Reading a nanobody interface with 8-oxo-dGTP diphosphatase

The starting design is a 119-residue nanobody (VHH) modelled against 8-oxo-dGTP diphosphatase from Paenibacillus sp. BC26. All structures and binding effects described here come from computation, not experiment.

Target sequence: MERTSDATGCTIFDEFGRILLVHHTYGKKKWAIPGGVVESGESSWEAAVRECREEIKIEVTDLSLSGVYFLSHRDAYVFIFRANEFSGIPTPDGKEINEYAILI

Starting binder: QVQLVESGGGLVQAGGSLRLSCAASGYSISIYNMGWYRQAPGKERELVAGITKSGDRIYYADSVKGRFTISRDNAKNTVYLQMNSLKPEDTAVYYCAAIRTKGELKYYWGQGTQVTVSS

This is the structural model for those sequences.
Amino acid sequence: MERTSDATGCTIFDEFGRILLVHHTYGKKKWAIPGGVVESGESSWEAAVRECREEIKIEVTDLSLSGVYFLSHRDAYVFIFRANEFSGIPTPDGKEINEYAILI
Amino acid sequence: QVQLVESGGGLVQAGGSLRLSCAASGYSISIYNMGWYRQAPGKERELVAGITKSGDRIYYADSVKGRFTISRDNAKNTVYLQMNSLKPEDTAVYYCAAIRTKGELKYYWGQGTQVTVSS
């Protein structure tokens, strides 16, 4: 049976140990780490890199797995990575993300 | 720590032009991505234009695209924002930022320079 969807997220830290959050333009319009649904044909690793590129124009070139969480109500996993190396300027995509901030 | 000082702001009529400068000291800007941000009263600070340390990628906010141009001159340790066809909506304090992304995200801010566009 094919799973409905796994999700992924990627943390980017500032020098004070705070993390970068993005503000979504739909749904509950909440702040969250960059990330999204793992698409068909990609790993959670690949999805994390893709979501950072799409949402804030950041190319992640090295990451490590921080945690794996099972969401029983969705029967799906969430994979959380840490960006160890990355490049670019955090920039909202203007579509799904209209703002970003660094919060604890 | 890199220190940043903005200049070139002022009062200008709509349709006019201004050129902002951001002079850096302490470190060469060659190791930083550079950005111009602005903050109008009662609003959040927003990225207006950005240029990567290599200069290979440039970003503009939709509201300024085609009117503003960011550039960097590493030899003069200075970043510029050429602002043409100014509108009253461009009125804000403009801040220069140096942005380091080596292992973690670091921002260094200037003090800001006021730009006021009268109708």
């Amino acid at each position: 049976m094919e799973r409905t969807s796994d999700a992924t997220g990627c943390t980017i830290f500032d020098e004070f140990g705070r993390i970068l959050l993005v503000h979504h333009t739909y749904g509950k319009k909440k702040w969250a780490i960059p990330g999204g649904v793992v698409e068909s044909g990609e790993s959670s690793w690949e999805a994390a890199v893709r979501e950072c590129r799409e949402e804030i124009k950041i190319e992640v070139t090295d990451l490590s797995l921080s945690g794996v969480y099972f969401l029983s109500h969705r029967d799906a996993y969430v994979f959380i990575f840490r960006a160890n190396e990355f490049s670019g300027i955090p920039t909202p995509d203007g579509k799904e993300i209209n703002e970003y901030a660094i919060l604890i | 720590q890199v220190q940043l000082v903005e200049s070139g702001g002022g009062l200008v009529q709509a349709g006019g032009s201004l050129r902002l400068s951001c002079a850096a000291s302490g470190y060469s800007i060659s190791i930083y991505n550079m950005g111009w941000y602005r903050q109008a009263p009662g609003k959040e600070r927003e990225l207006v234009a950005g240029i990567t340390k290599s200069g290979d990628r440039i970003y503009y906010a939709d509201s300024v695209k085609g009117r503003f141009t960011i550039s960097r001159d590493n030899a003069k340790n200075t970043v510029y924002l050429q602002m043409n066809s100014l509108k009253p909506e461009d009125t804000a304090v403009y801040y220069c930022a140096a942005i380091r992304t080596k292992g973690e995200l670091k921002y260094y801010w200037g003090q800001g320079t006021q730009v006021t566009v009268s109708s």

Numbering is sequential along each chain, not by an antibody scheme. The binder's CDR3 lies against target Phe13, Asp14, Glu15, Phe86 and Tyr100, while residues from all three CDRs and the framework meet the target loop from Gly88 to Thr91. Each step mutates the binder and is compared with the parent sequence, the best design so far.

Step 1. Problem: Binder Tyr107, in CDR3, hydrogen-bonds to target Tyr100. How does p.Tyr107Phe change predicted affinity? Solution: It probably lowers it, so the parent stays. Phenylalanine lacks the hydroxyl and rests on target Ile102 instead, packing that apparently falls short of replacing the bond.

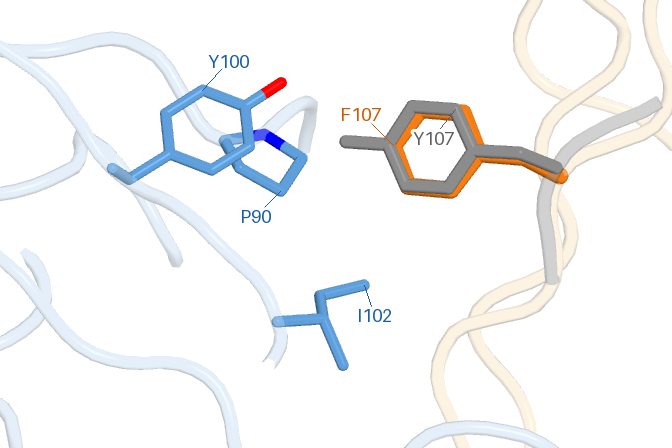
The p.Tyr107Phe site near target Pro90, Tyr100 and Ile102, with the old side chain gray, the new one orange and target residues blue. Only one of the repeated predictions is pictured each time, with dashes for its possible hydrogen bonds; a bond that most other predictions lack is treated as absent in the text.

Step 2. Problem: Binder Ile51 (CDR2) grazes target Ile89, and binder Glu104 (CDR3) lies against target Asp14 and Glu15. Is predicted binding tighter or looser after p.Ile51Thr with p.Glu104Phe? Solution: Tighter, and both are carried forward. The new residues touch the same partners. Removing a negative charge beside two acidic residues may help, but neither mutation can be credited alone.

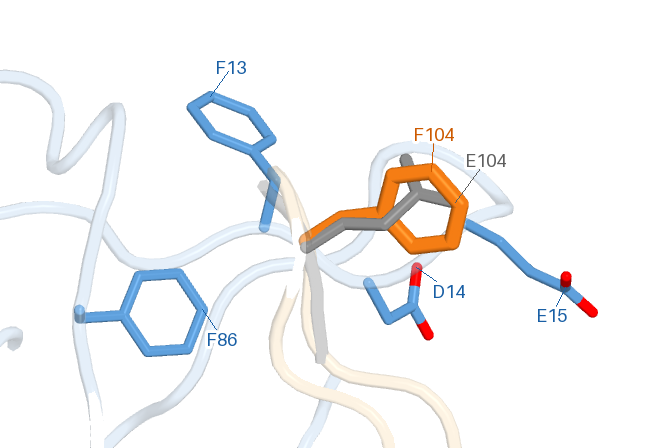
Mutation p.Glu104Phe with target Phe13, Asp14, Glu15 and Phe86.

Step 3. Problem: Binder Asn33, in CDR1, hydrogen-bonds to the target's Gly88 backbone and packs against its Ile89. Does p.Asn33Glu disrupt the modelled association? Solution: No, association is promoted, and this becomes the parent sequence. Glutamate keeps the bond and lies along target Ser87, Gly88 and Ile89. Binder Thr101 and Gly103 also gain backbone pairing with target Phe86 and Asn84. The longer side chain may seat the binder better along this strand.

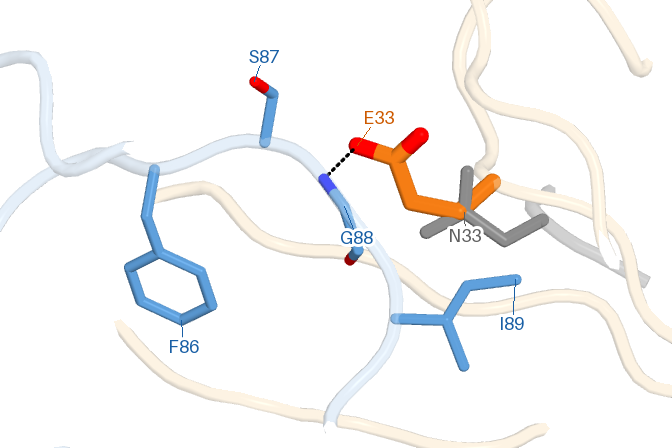
Mutation p.Asn33Glu with target Phe86 through Ile89.

Step 4. Problem: Binder Gly35 (CDR1) just brushes target Ile89. Binder Arg57 (CDR2) hydrogen-bonds to target Ser87 and the target's Lys57 backbone. Where does p.Gly35Lys with p.Arg57Lys stand against the parent in predicted binding? Solution: Far behind, and both are dropped. The model cannot place the binder reliably. A long, charged side chain may not fit where glycine sat, though the pair cannot be separated.

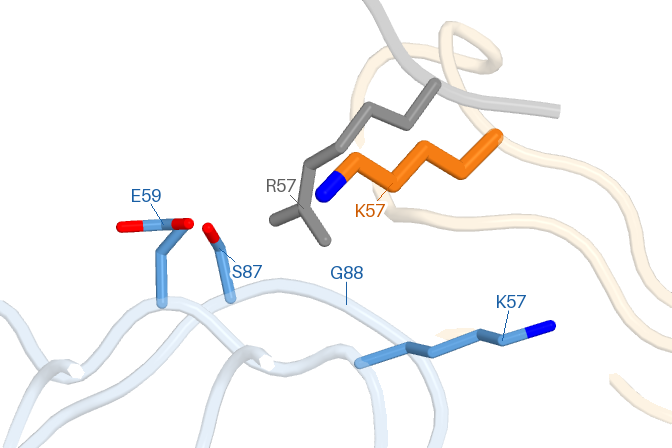
Mutation p.Arg57Lys with target Lys57, Glu59, Ser87 and Gly88.

Step 5. Problem: Binder Glu33 lies along target Ser87 to Ile89 and bonds to the Gly88 backbone. Does p.Glu33Asp make the modelled association less stable? Solution: Yes, much less, so Glu33 stays. Aspartate keeps the charge and the hydrogen bond but no longer packs against Ser87. Being one carbon shorter, it suggests that reach matters here.

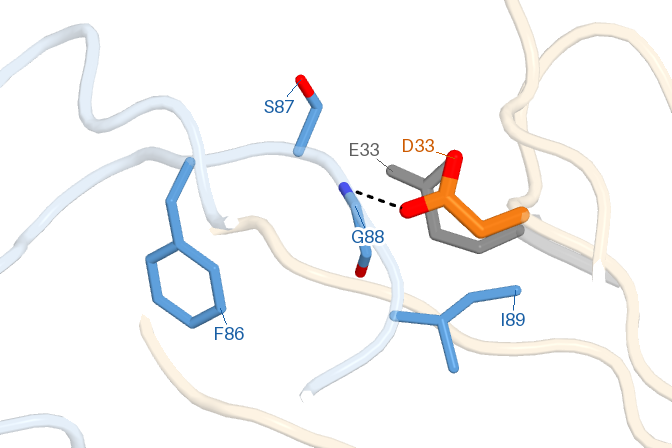
Mutation p.Glu33Asp with target Phe86 through Ile89.

Step 6. Problem: Binder Arg57 bonds to target Ser87 and Lys57. How does p.Arg57Gly change predicted affinity? Solution: It probably leaves it about the same, and the parent is retained. Glycine makes no lasting contact, and binder Thr101 loses its backbone pairing with target Phe86. The arginine's bonds may be worth little because water competes for them.

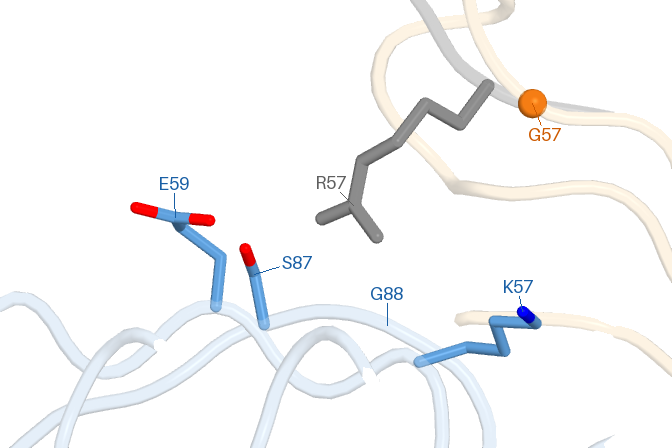
Mutation p.Arg57Gly with target Lys57, Glu59, Ser87 and Gly88.

Step 7. Problem: Binder Phe104 rests on target Phe13, Asp14 and Glu15. Is predicted binding tighter or looser after p.Phe104Ala? Solution: Tighter, making this the new parent sequence. Alanine still touches Asp14 and Glu15, and binder Lys53 gains a bond to the target's Phe86 backbone, although a few other contacts disappear. The ring seems unnecessary, and a small neutral residue may sit more easily beside this acidic pair.

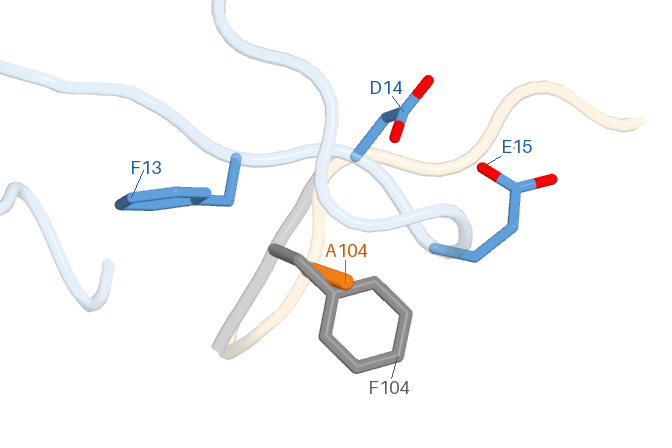
Mutation p.Phe104Ala with target Phe13, Asp14 and Glu15.

Step 8. Problem: Binder Thr101, in CDR3, packs against target Phe86, pairs with it backbone to backbone and makes a further bond to that backbone. Does p.Thr101Glu disrupt the modelled association? Solution: Yes, severely, and it is discarded. Glutamate still touches Phe86 but bonds to the backbone of target Ser87 and Gly88 instead. These new bonds apparently cannot replace threonine's close fit to the strand.

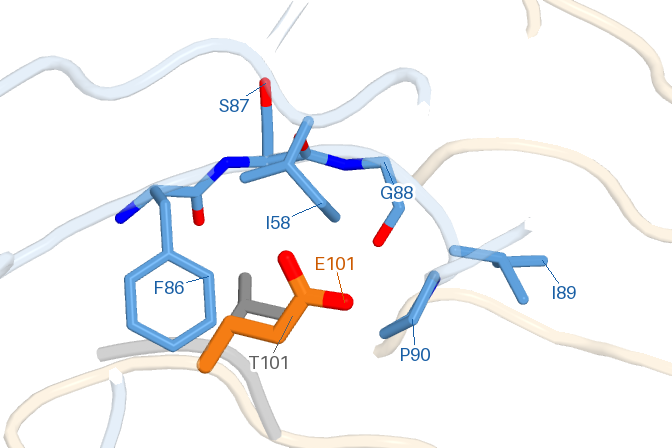
Mutation p.Thr101Glu with target Ile58 and Phe86 through Pro90.

Step 9. Problem: Binder Thr51 has only glancing contact with target Ile89. Where does p.Thr51Asn stand against the parent in predicted binding? Solution: Behind it, so Thr51 stays. Asparagine is equally remote from the target, so direct contact does not explain the result. Binder Lys53 loses its bond to target Phe86 as other contacts shift, hinting at an effect on CDR2 shape.

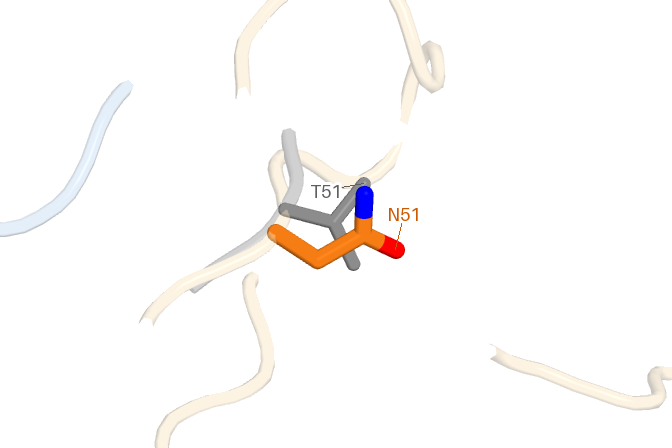
Mutation p.Thr51Asn, with no target residue near enough to draw.

Step 10. Problem: Binder Arg57 bonds to target Ser87, and binder Thr101 to target Phe86. Does p.Arg57His with p.Thr101Ile make the modelled association less stable? Solution: Yes, much less, and neither is kept. Histidine finds no steady partner, while isoleucine lies against target Asn84, Glu85 and Phe86 without threonine's bonds. Since Arg57 was dispensable in step 6, position 101 is the likelier cause.

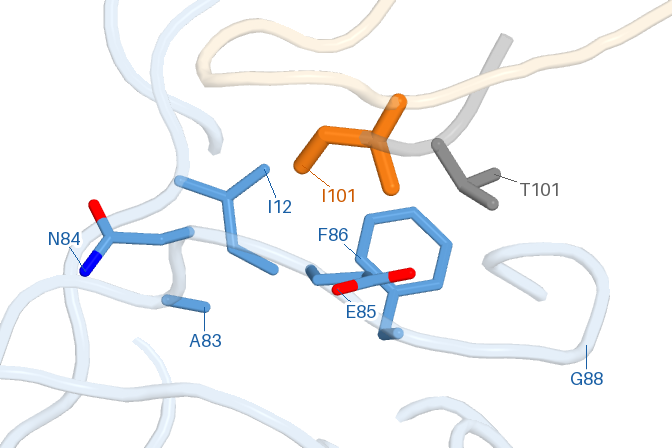
Mutation p.Thr101Ile with target Ile12, Asn84, Glu85 and Phe86.

Step 11. Problem: Binder Ile99, in CDR3, packs against target Ile89. How does p.Ile99Tyr change predicted affinity? Solution: It probably lowers it greatly, so the parent stands. Tyrosine hardly reaches Ile89, and binder Lys53 and Tyr107 lose their bonds to the target. A long, flat ring seems a poor substitute for a compact, branched side chain in this nonpolar contact.

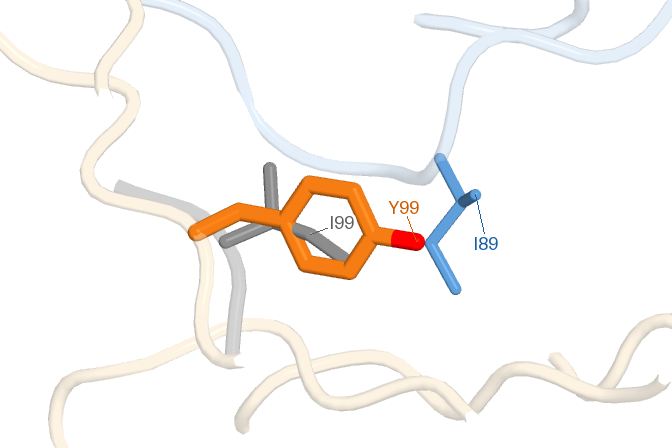
Mutation p.Ile99Tyr with target Ile89.

Step 12. Problem: Binder Thr101 sits against the target's Phe86 and bonds to its backbone. Is predicted binding tighter or looser after p.Thr101Arg? Solution: Far looser, and Thr101 stays. No dependable pose emerges, so there are no new contacts to read. Arginine is plausibly too long for a place where the two backbones meet.

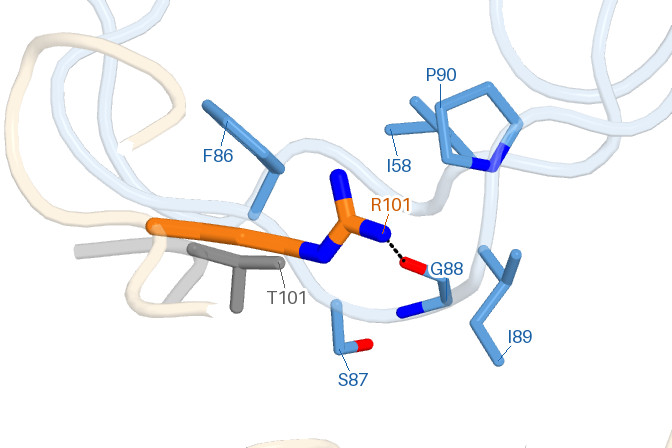
Mutation p.Thr101Arg with target Ile58 and Phe86 through Pro90.

Step 13. Problem: Binder Leu105, in CDR3, packs against target Ile12 and pairs with the target's Phe13 backbone. Does p.Leu105Tyr disrupt the modelled association? Solution: Yes, severely, and it is dropped. Tyrosine touches more of the target, including Ile58, Phe86 and Pro90, and bonds to the Gly88 backbone. However, binder Lys106 loses its salt bridge to target Glu15. The larger ring may fit only by displacing its neighbours.

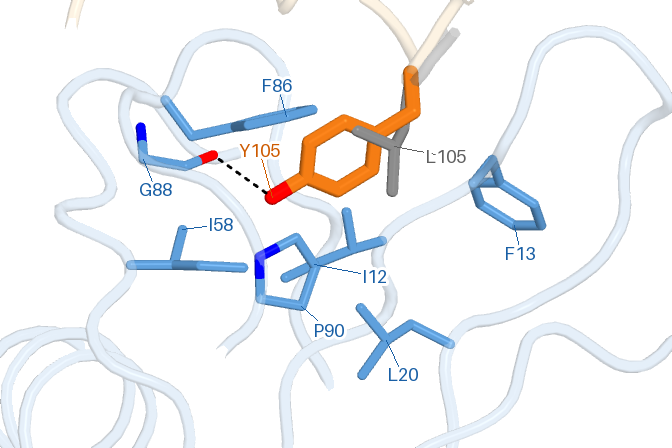
Mutation p.Leu105Tyr with target Ile12, Phe13, Ile58, Phe86, Gly88 and Pro90.

Step 14. Problem: Binder Lys53 (CDR2) and Thr101 both bond to the target's Phe86 backbone. Where does p.Lys53Ser with p.Thr101Ile stand against the parent in predicted binding? Solution: Far behind, and both are discarded. Serine has no stable contact, and isoleucine again lies along target Asn84 to Phe86 without bonding. The resemblance to step 10 points toward isoleucine, although it is never tested alone.

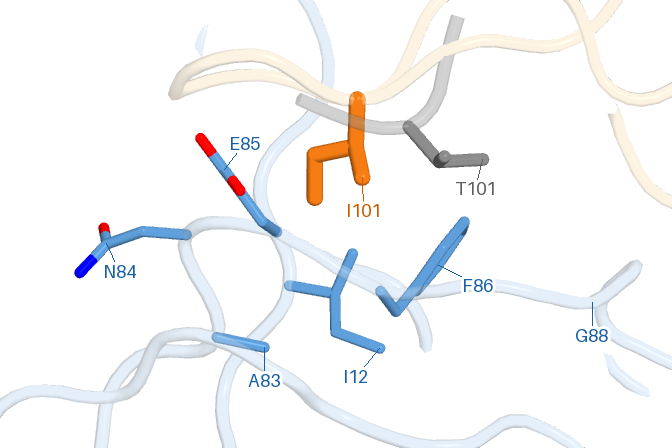
Mutation p.Thr101Ile with target Ile12 and Ala83 through Phe86.

Step 15. Problem: Binder Leu105 contacts target Ile12 by its side chain and target Phe13 by its backbone. Does p.Leu105Ser make the modelled association less stable? Solution: Yes, much less, so Leu105 stays. Serine pairs with the backbone of target Phe13 and Glu15 but loses the Ile12 packing, and binder Tyr107 loses its hydrogen bond. Together with step 13, this suggests a need for a medium-sized nonpolar residue.

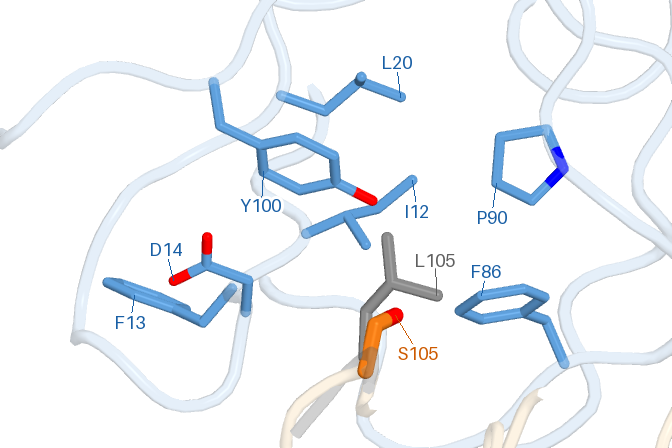
Mutation p.Leu105Ser with target Ile12, Phe13, Asp14, Leu20 and Phe86.

Step 16. Problem: Binder Ile99 packs against target Ile89, and binder Thr101 bonds to target Phe86. How do p.Ile99Phe and p.Thr101Ala together change predicted affinity? Solution: They probably lower it greatly, and neither is kept. Phenylalanine spreads over target Phe86, Ile89 and Pro90. Alanine keeps the backbone pairing but, lacking a hydroxyl, loses the additional bond. Binder Lys53 and Tyr107 lose their bonds too. Either mutation could be responsible.

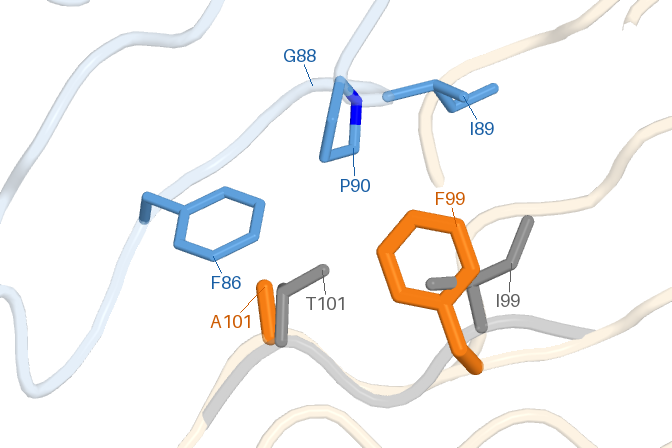
Mutations p.Thr101Ala and p.Ile99Phe with target Phe86, Gly88, Ile89 and Pro90.

Step 17. Problem: Binder Thr51 skims target Ile89, while binder Ile99 packs against it. Is predicted binding tighter or looser after p.Thr51Pro with p.Ile99Met? Solution: Far looser, so the parent remains. The model settles on no trustworthy arrangement. Proline could distort the start of CDR2, or flexible methionine could pack less well, and this step cannot tell which.

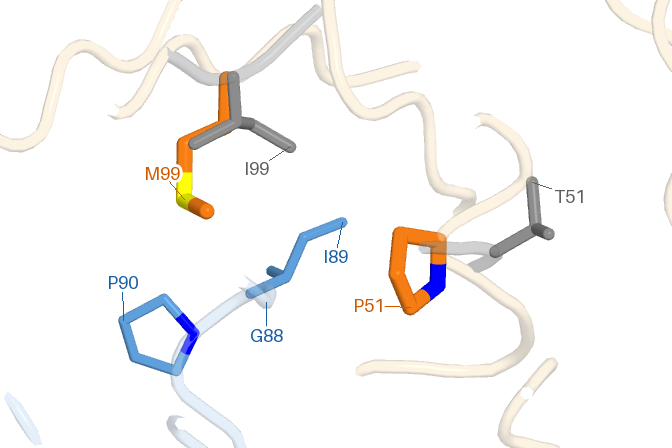
Mutations p.Ile99Met and p.Thr51Pro with target Gly88, Ile89 and Pro90.

Step 18. Problem: Binder Tyr107 hydrogen-bonds to target Tyr100. Does p.Tyr107Trp disrupt the modelled association? Solution: No, association is essentially unaffected, and the parent is retained. Like phenylalanine in step 1, tryptophan gives up the bond and rests on target Ile102. Its larger surface may compensate where the smaller ring does not.

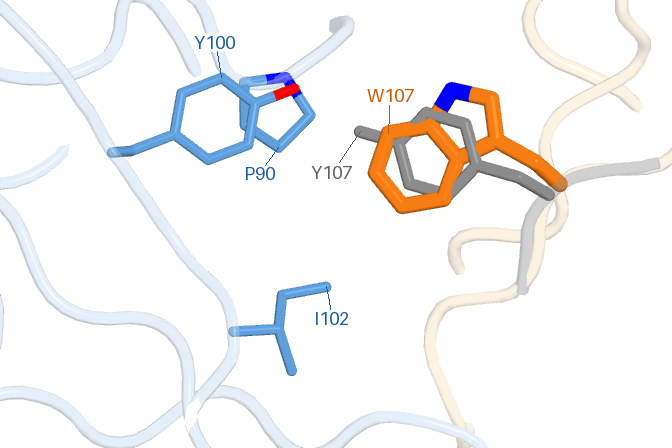
Mutation p.Tyr107Trp with target Pro90, Tyr100 and Ile102.

Step 19. Problem: Binder Glu33 spans target Ser87 to Ile89, bonding to the Gly88 backbone. Where does p.Glu33Ala stand against the parent in predicted binding? Solution: Far behind, and Glu33 stays. The binder cannot be positioned with confidence. Alanine offers neither reach nor a hydrogen-bonding side chain, and this site appears to need both.

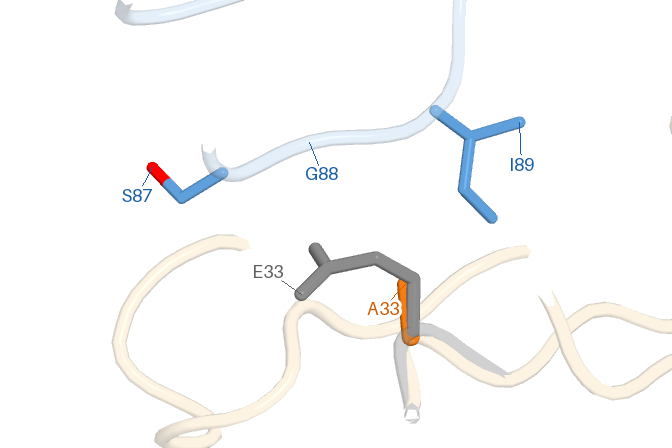
Mutation p.Glu33Ala laid onto the parent's pose, with target Ser87, Gly88 and Ile89.

The best design overall comes from step 7 and carries p.Asn33Glu, p.Ile51Thr and p.Glu104Ala relative to the start. It is predicted to bind far better than the starting design, with moderate confidence in the modelled interface.

Final binder: QVQLVESGGGLVQAGGSLRLSCAASGYSISIYEMGWYRQAPGKERELVAGTTKSGDRIYYADSVKGRFTISRDNAKNTVYLQMNSLKPEDTAVYYCAAIRTKGALKYYWGQGTQVTVSS

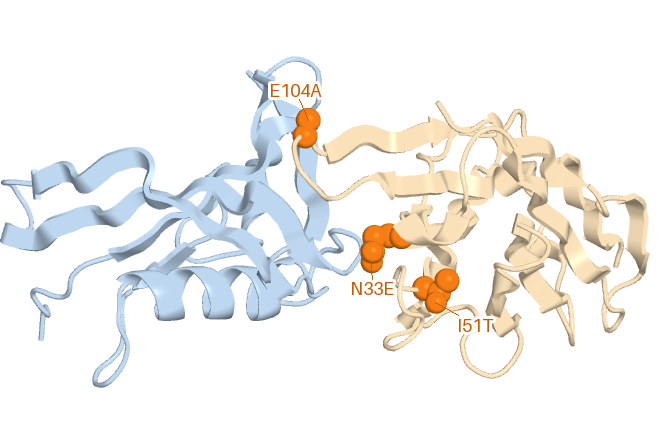
The whole final complex, with the target pale blue, the binder pale orange and side chains that differ from the start as orange spheres.

The predictions favor a binder that follows the target's backbone from Asn84 to Gly88 and packs against its Ile12 and Ile89. On the binder, that means long, polar Glu33 at target Gly88, compact, hydroxyl-bearing Thr101 at target Phe86, branched, nonpolar Ile99 at target Ile89, and medium-sized, nonpolar Leu105 at target Ile12. Beside the acidic target Asp14 and Glu15, they favor a small neutral residue at binder position 104. Binder position 107 takes tyrosine or tryptophan, position 51 does better with threonine than asparagine, and Arg57 appears dispensable.

The changes to avoid, according to the predictions, are shortening binder position 33, putting long charged residues at 101, placing tyrosine at 99 or 105, and shrinking 105 to serine. At this site, a side chain's fit appears to matter more than how many target residues it touches.